The starting design was a 115-residue nanobody set against a helix of the Acinetobacter sulfur relay protein TusB/DsrH. All structures and binding outcomes described here were computed, and none came from an experiment.

Target sequence: MSNSTLFLIQGDYSKAASLLTQLQQMATPQDQIVLMAESILLYAEPALESYTLYILKADTDVLPEVKSLPLNIIDYSEFSNLLLQHTRCISLK

Starting nanobody: QLQLVESGGGLVQAGGSMRLSCAASRNPDFYVVGWHRQAPGKQRELVAKIDDGSTYYADSVKGRFTISRDNTKNTVYLQMNSLKVEDTAVYYCAAVYTEDFSAYWGQGTQVTVSS

A model of the two together, with the target as the first chain:
Amino acid sequence: MSNSTLFLIQGDYSKAASLLTQLQQMATPQDQIVLMAESILLYAEPALESYTLYILKADTDVLPEVKSLPLNIIDYSEFSNLLLQHTRCISLK
Amino acid sequence: QLQLVESGGGLVQAGGSMRLSCAASRNPDFYVVGWHRQAPGKQRELVAKIDDGSTYYADSVKGRFTISRDNTKNTVYLQMNSLKVEDTAVYYCAAVYTEDFSAYWGQGTQVTVSS
């Protein structure tokens, strides 16, 4: 059981600046992040460099080249494990 | 508003069986439901989970525990057979809502297995 927060970034890419600002205001260094849907386009943002990032395998169709990068790509079963391992999950949209 | 209520815990002799229930106060679309346990002096661990087509069990309970879901009653069950003293713990139900992945936890129910 993790005491860290799991952040789910679910916003449109057009909201990137707002989402990153909210994340920086709320997150601590041990918190973990799942980039979802269009938000996977943020994978290389400097603001995210210090965090553990996860990307859903189903979302890689948005940006197929992430499949060849050294990123944490997880399926739905692994995602369900991650969700159940954290005592707090926060969705940013 | 959403509440998870665990029931079915108590005292049981080793080798016995017990069924835990986790009832939801509404009929939400849960992404995943899991049972966790926390033994004295140990960290909370995932014991079993069920999602829309798959079940998972920790190695320590495989073959003895079965998780199941009754959508008509908004209830998830944990059937525990061949209970061992090391299964003694507080058992917690946890569920994740499909729409926003919010996590909900029950209050916990004590299971005590006597030798």

Residues are numbered sequentially along each chain, not by an antibody scheme. The binder's Tyr31 and Val32 in CDR1, Lys49 in CDR2, Val96 in CDR3 and framework His36 lined the target helix from Tyr76 to Leu84. Phe101 of CDR3 lay among the target's Leu8, Met36, Phe79 and Leu83, while framework Arg44 and Trp105 rested against target Met1.

The first trial assessed Tyr31Thr/Asp100Ser, whose predicted binding was weaker than that of the starting design. Tyr31 had hydrogen-bonded to the backbone of target Tyr76 and covered target Phe79, Ser80 and Leu83, whereas Asp100 in CDR3 had only grazed the surface. The variant could not be placed reliably. Loss of the ring was a plausible cause, although the substitutions were not tested separately.

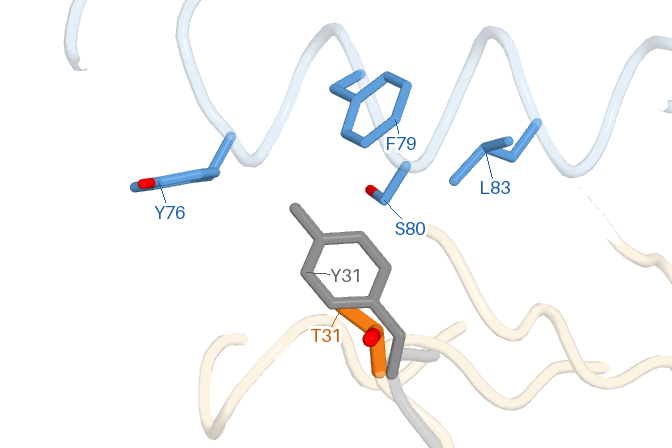
Tyr31Thr is laid onto the earlier pose, with the old side chain gray, the new one orange, and target Tyr76, Phe79, Ser80 and Leu83 blue. Dashes in these pictures mark polar contacts in a single prediction; the text follows the consensus of the predictions, so the two can differ.

In the Tyr31Glu variant, the modelled association was weaker than in the running best, and no dependable pose emerged. In this background, a flexible, charged side chain apparently could not replace the ring's packing against the helix.

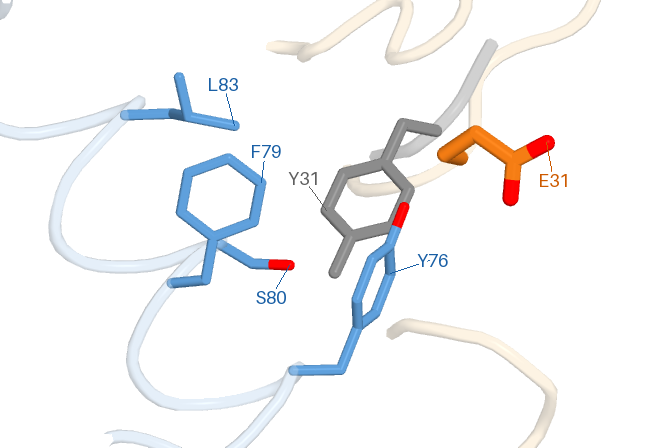
Tyr31Glu is shown with target Tyr76, Phe79, Ser80 and Leu83.

Val32Thr was predicted to bind worse. Valine had lain against target Ser80 and Leu84, and the variant had no well-defined position. Threonine has nearly the same shape, so the cost may have come from putting a hydroxyl beside a nonpolar leucine.

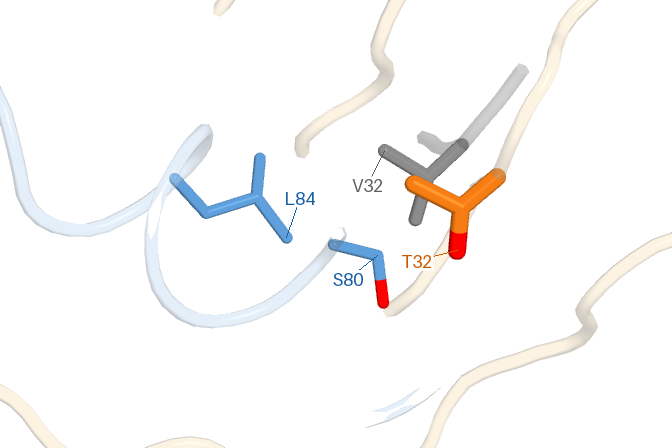
Val32Thr appears beside target Ser80 and Leu84.

Next came Tyr31Asp, whose computed binding was weaker than that of the running best. Its placement was uncertain, but a short carboxylate seemed a poor substitute for a ring lying on target Phe79 and Leu83. The starting design was retained.

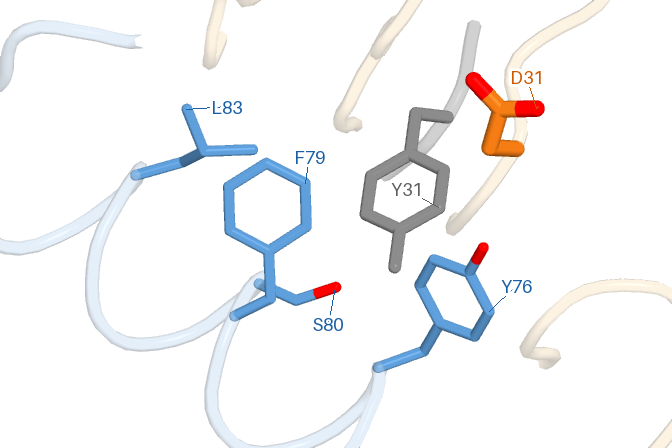
Tyr31Asp is shown with target Tyr76, Phe79, Ser80 and Leu83.

With Ala103Lys, predicted binding was stronger, and the variant became the running best. The CDR3 alanine had made no lasting contact. Lysine hydrogen-bonded to the backbone of target Leu83, Leu84 and His86 and lay against target Leu84 and Cys89. The end of a helix exposes carbonyl oxygens, which probably suited its ammonium group. Hydrogen bonds also appeared from binder Asp51 to target Ser80, from the binder's Asp100 backbone to target Ser91, and from binder Trp105 to the backbone of target Thr87.

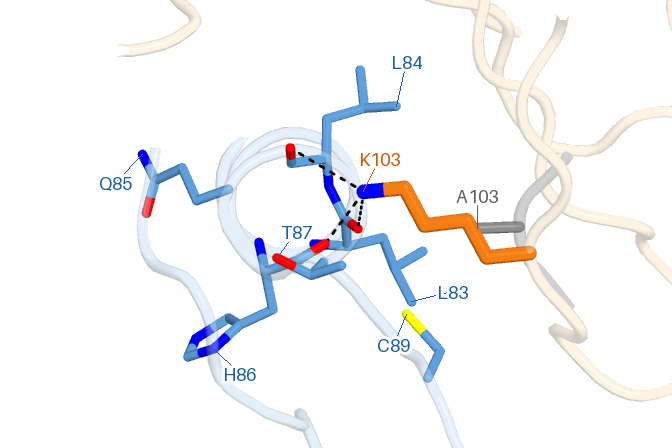
Ala103Lys is shown with target Leu83 through Thr87 and Cys89.

Tyr31Trp/Phe101Tyr was expected to bind worse than the new running best. Trp31 kept the tyrosine's packing and added target Tyr76, while Tyr101 stayed in the hydrophobic patch but lost target Gln10. The recently gained hydrogen bonds of binder Asp51 and Asp100 disappeared. Extra bulk or a hydroxyl in nonpolar surroundings may have disturbed the fit.

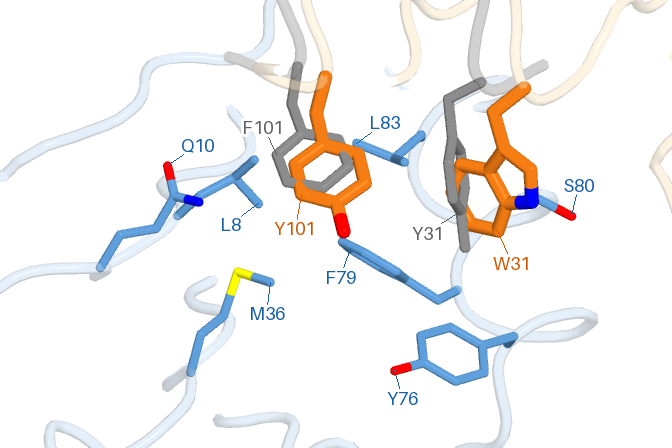
Tyr31Trp/Phe101Tyr appears among target Leu8, Gln10, Met36, Tyr76, Phe79 and Leu83.

For Phe101Met, modelled binding fell below that of the running best. Phenylalanine had spanned target Leu8, Gln10, Met36, Phe79 and Leu83, but methionine met only Phe79 and Ser80. The binder shifted, and its Tyr31 and His36 lost packing against the helix. This suggested that the flat, rigid ring mattered as well as hydrophobicity.

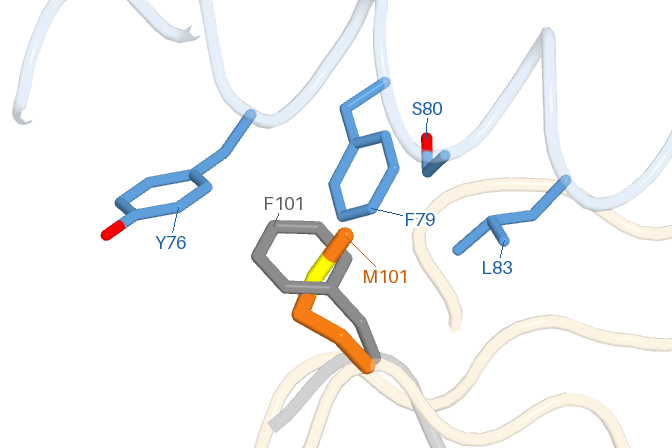
Phe101Met is shown near target Tyr76, Phe79, Ser80 and Leu83, with the old binder laid onto the new pose.

In Tyr31Pro/Val33Asp, the predicted association was far weaker, with no reliable pose. Proline removed the ring from the helix face and restricted the CDR1 backbone, while aspartate put a charge where Val33 had only brushed target Leu84. Either could have distorted the loop.

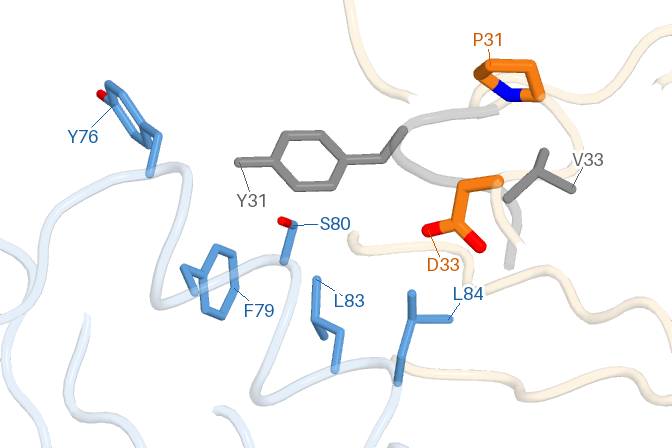
Tyr31Pro/Val33Asp is laid onto the earlier pose beside target Tyr76, Phe79, Ser80, Leu83 and Leu84.

Lys103Ile was predicted to bind about as well as the running best, and lysine was kept. Isoleucine gave up the hydrogen bonds at the helix end and nestled against target Arg88 and Cys89. Binder Asp51 also lost its bond to target Ser80, and binder Phe101 its contact with target Met36. Nonpolar packing apparently compensated, so a positive charge was not essential here.

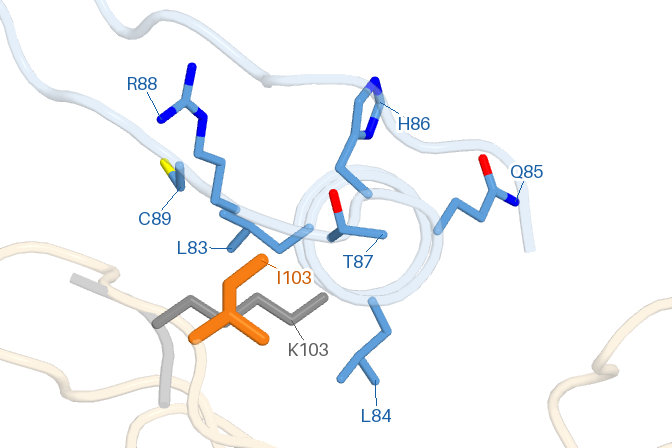
Lys103Ile is shown with target Leu83 through Cys89.

The following trial assessed Asp100Tyr/Lys103Glu, whose computed binding was far weaker. Asp100 had bonded to target Ser91 through its backbone, and Lys103 to the helix end, but the variant found no convincing placement. Glutamate could not donate lysine's hydrogen bonds and may have been repelled by the carbonyls, although the bulky tyrosine could also have contributed.

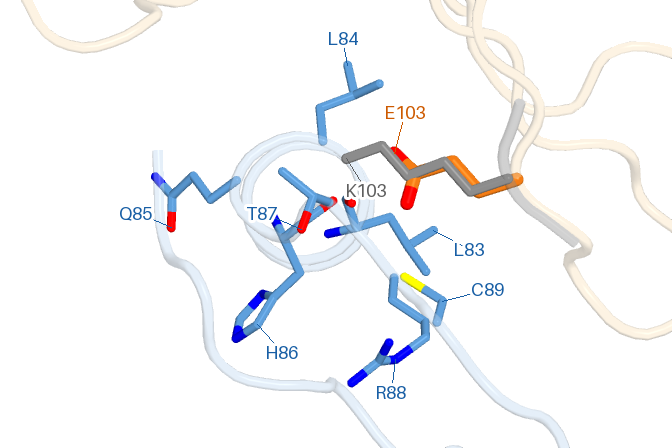
Lys103Glu is shown with target Leu83 through Cys89.

With Val32Leu/Asp51His, the modelled interaction was much weaker than in the running best, and the pose became uncertain. Val32 had touched target Ser80 and Leu84, and Asp51 in CDR2 had hydrogen-bonded to that same serine. Enlarging both side chains may have crowded it.

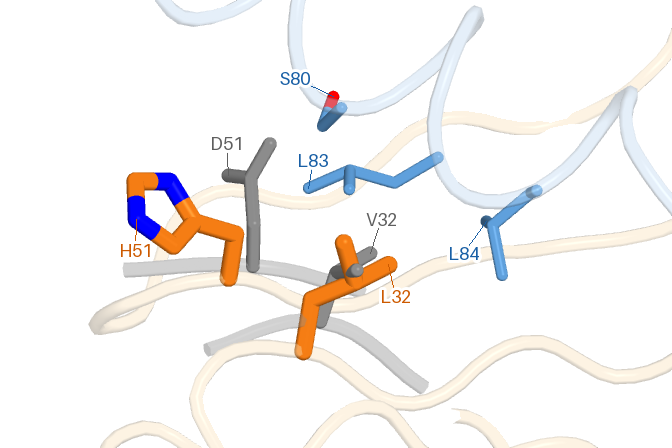
Val32Leu/Asp51His appears beside target Ser80, Leu83 and Leu84.

Tyr31Phe/Val32Leu was expected to bind worse. Phe31 kept target Phe79 and Leu83 but lost Ser80, while Leu32 added target Leu83 to valine's contacts. Hydrogen bonds from binder Lys49, Asp51 and Asp100 to target Ser77, Ser80 and Ser91, respectively, were lost. A more hydrophobic CDR1 seemed to come at the expense of polar contacts elsewhere.

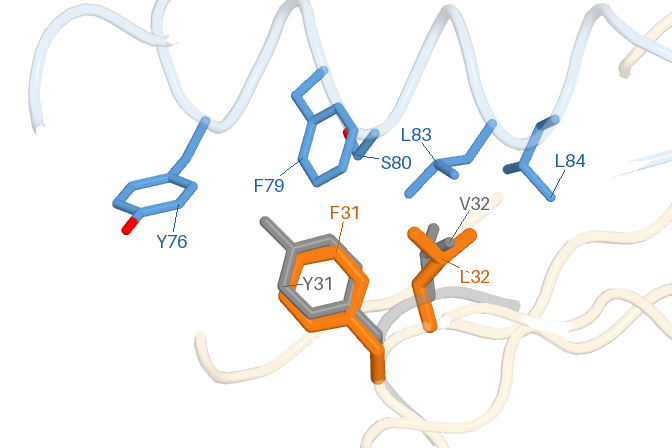
Tyr31Phe/Val32Leu is shown with target Tyr76, Phe79, Ser80, Leu83 and Leu84.

For Tyr31Glu/Asp52Ser, predicted binding was stronger than that of the running best, and both substitutions were carried forward. Glu31 gave up target Phe79 and Ser80, kept Leu83, and hydrogen-bonded to target Tyr76 through both backbone and side chain. In CDR2, Ser52 grazed that tyrosine, where Asp52 had made no stable contact, and Asp51 now leaned on it too. Binder Asp100 lost its bond to target Ser91.

Tyr31Glu alone had been unfavorable in the starting design. Here the binder's Lys103 may have secured the pose, or removing Asp52 may have eased repulsion between carboxylates. The trial did not separate these possibilities or show which substitution supplied the gain.

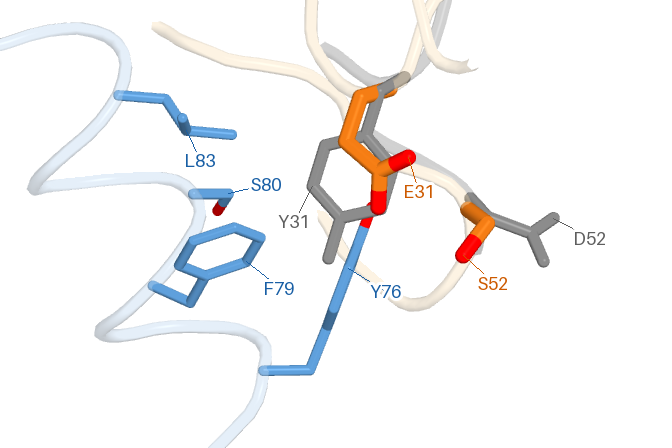
Tyr31Glu/Asp52Ser is shown with target Tyr76, Phe79, Ser80 and Leu83.

In Gly34Phe/Lys49Leu, the computed association was far weaker, and the binder could not be positioned with confidence. Lys49 had hydrogen-bonded to target Ser80, Asn81 and the Ser77 backbone, which a leucine side chain cannot do. Gly34 in CDR1 had lightly touched target Leu84, perhaps leaving no room for a ring.

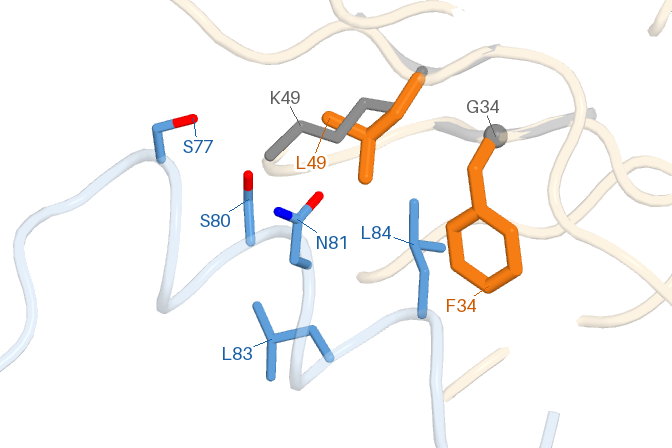
Gly34Phe/Lys49Leu is laid onto the earlier pose beside target Ser77, Ser80, Asn81, Leu83 and Leu84.

Glu31Lys/Val32Leu was predicted to bind far worse. Lys31 lost glutamate's bonds to target Tyr76 and found no steady partner. Leu32 touched the same residues as valine, but binder Asp51 lost packing against target Ser80. The contacts pointed to the charge reversal, although every variant containing Leu32 had fared poorly.

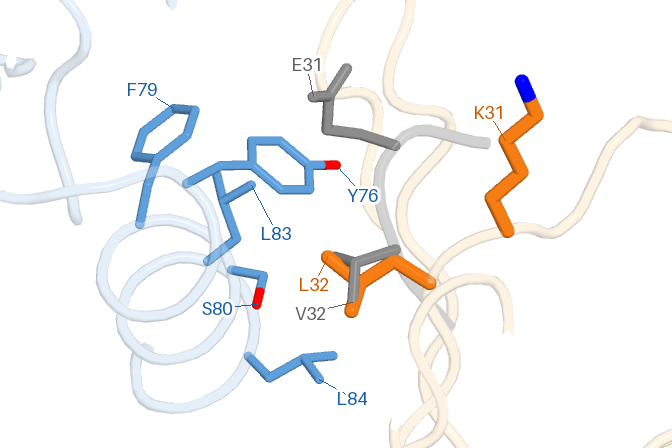
Glu31Lys/Val32Leu appears with target Tyr76, Phe79, Ser80, Leu83 and Leu84.

Next was Ser54Gly/Tyr56Trp, whose modelled binding was stronger, making it the running best. Ser54 had only skimmed target Ser77, and neither Tyr56 nor the new CDR2 residues touched the target consistently. The contacts did not explain the gain, though a change in the loop's preferred shape was possible.

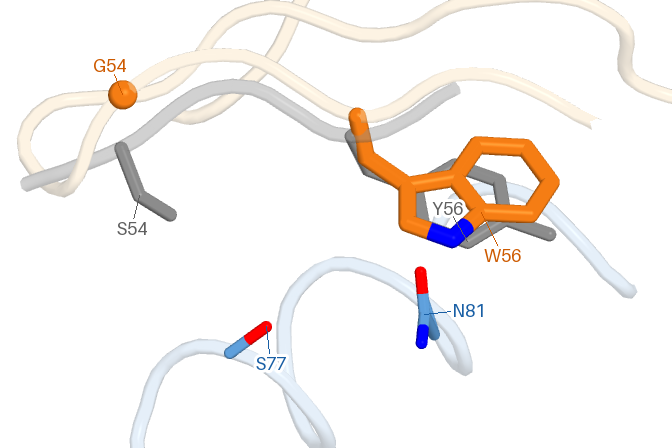
Ser54Gly/Tyr56Trp is shown with target Ser77 and Asn81.

With Gly53Lys/Thr98Ser, predicted binding was weaker than in the running best. Position 53 in CDR2 traded a glancing contact with target Tyr76 for one with Ser77, and position 98 in CDR3 had no steady partner before or after. These small differences left the result unexplained.

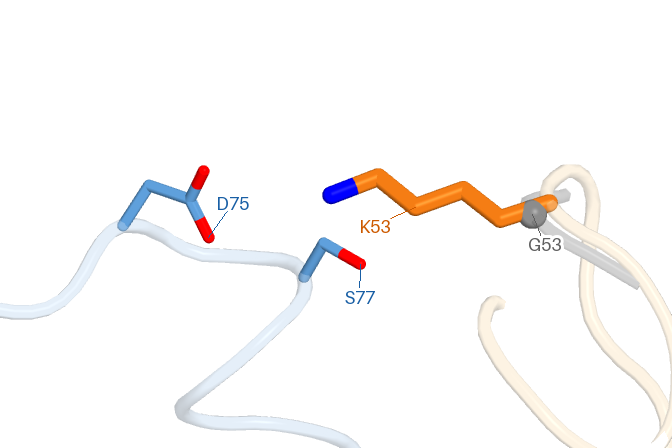
Gly53Lys is shown near target Asp75 and Ser77, with the old binder laid onto the new pose.

The best design overall carried Tyr31Glu/Asp52Ser/Ser54Gly/Tyr56Trp/Ala103Lys. Its predicted binding was far better than that of the starting design, and its interface was modelled with confidence.

Final nanobody: QLQLVESGGGLVQAGGSMRLSCAASRNPDFEVVGWHRQAPGKQRELVAKIDSGGTWYADSVKGRFTISRDNTKNTVYLQMNSLKVEDTAVYYCAAVYTEDFSKYWGQGTQVTVSS

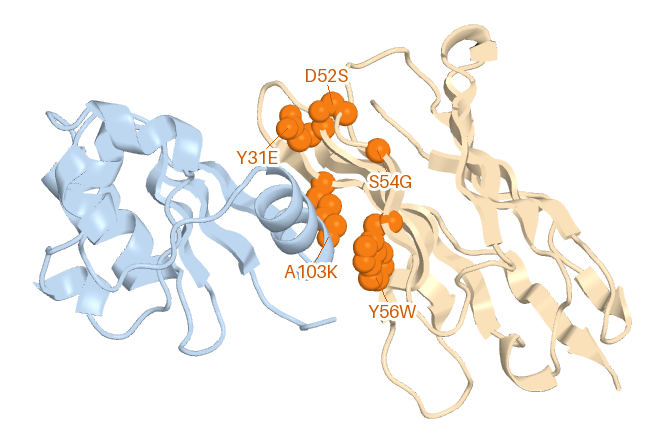
The final complex is shown with the target pale blue, the binder pale orange, and side chains that differ from the start as orange spheres.

The predictions favored a binder that covered the nonpolar face of the target helix and hydrogen-bonded along its edges. The packing came from phenylalanine at binder position 101, bridging target Leu8, Met36, Phe79 and Leu83, and from compact valines at 32 and 96. Binder Lys49 and Asp51 supplied polar partners around target Ser80, while framework His36, Arg44 and Trp105 bonded to the target backbone. Binder position 103 was best served by a side chain that reached the target, either lysine for the helix end or isoleucine for the surface beside it. Position 31 depended on context, favoring tyrosine at first and accepting glutamate alongside binder Ser52 and Lys103. Binder Gly54 and Trp56 helped as a pair without steady contact.

The predictions disfavored threonine at binder position 32 and methionine at 101. On the less direct evidence of paired substitutions, they also argued against added bulk at 32, 34 or 51, lysine or proline at 31, acidic residues at 33 or 103, and a nonpolar residue at 49.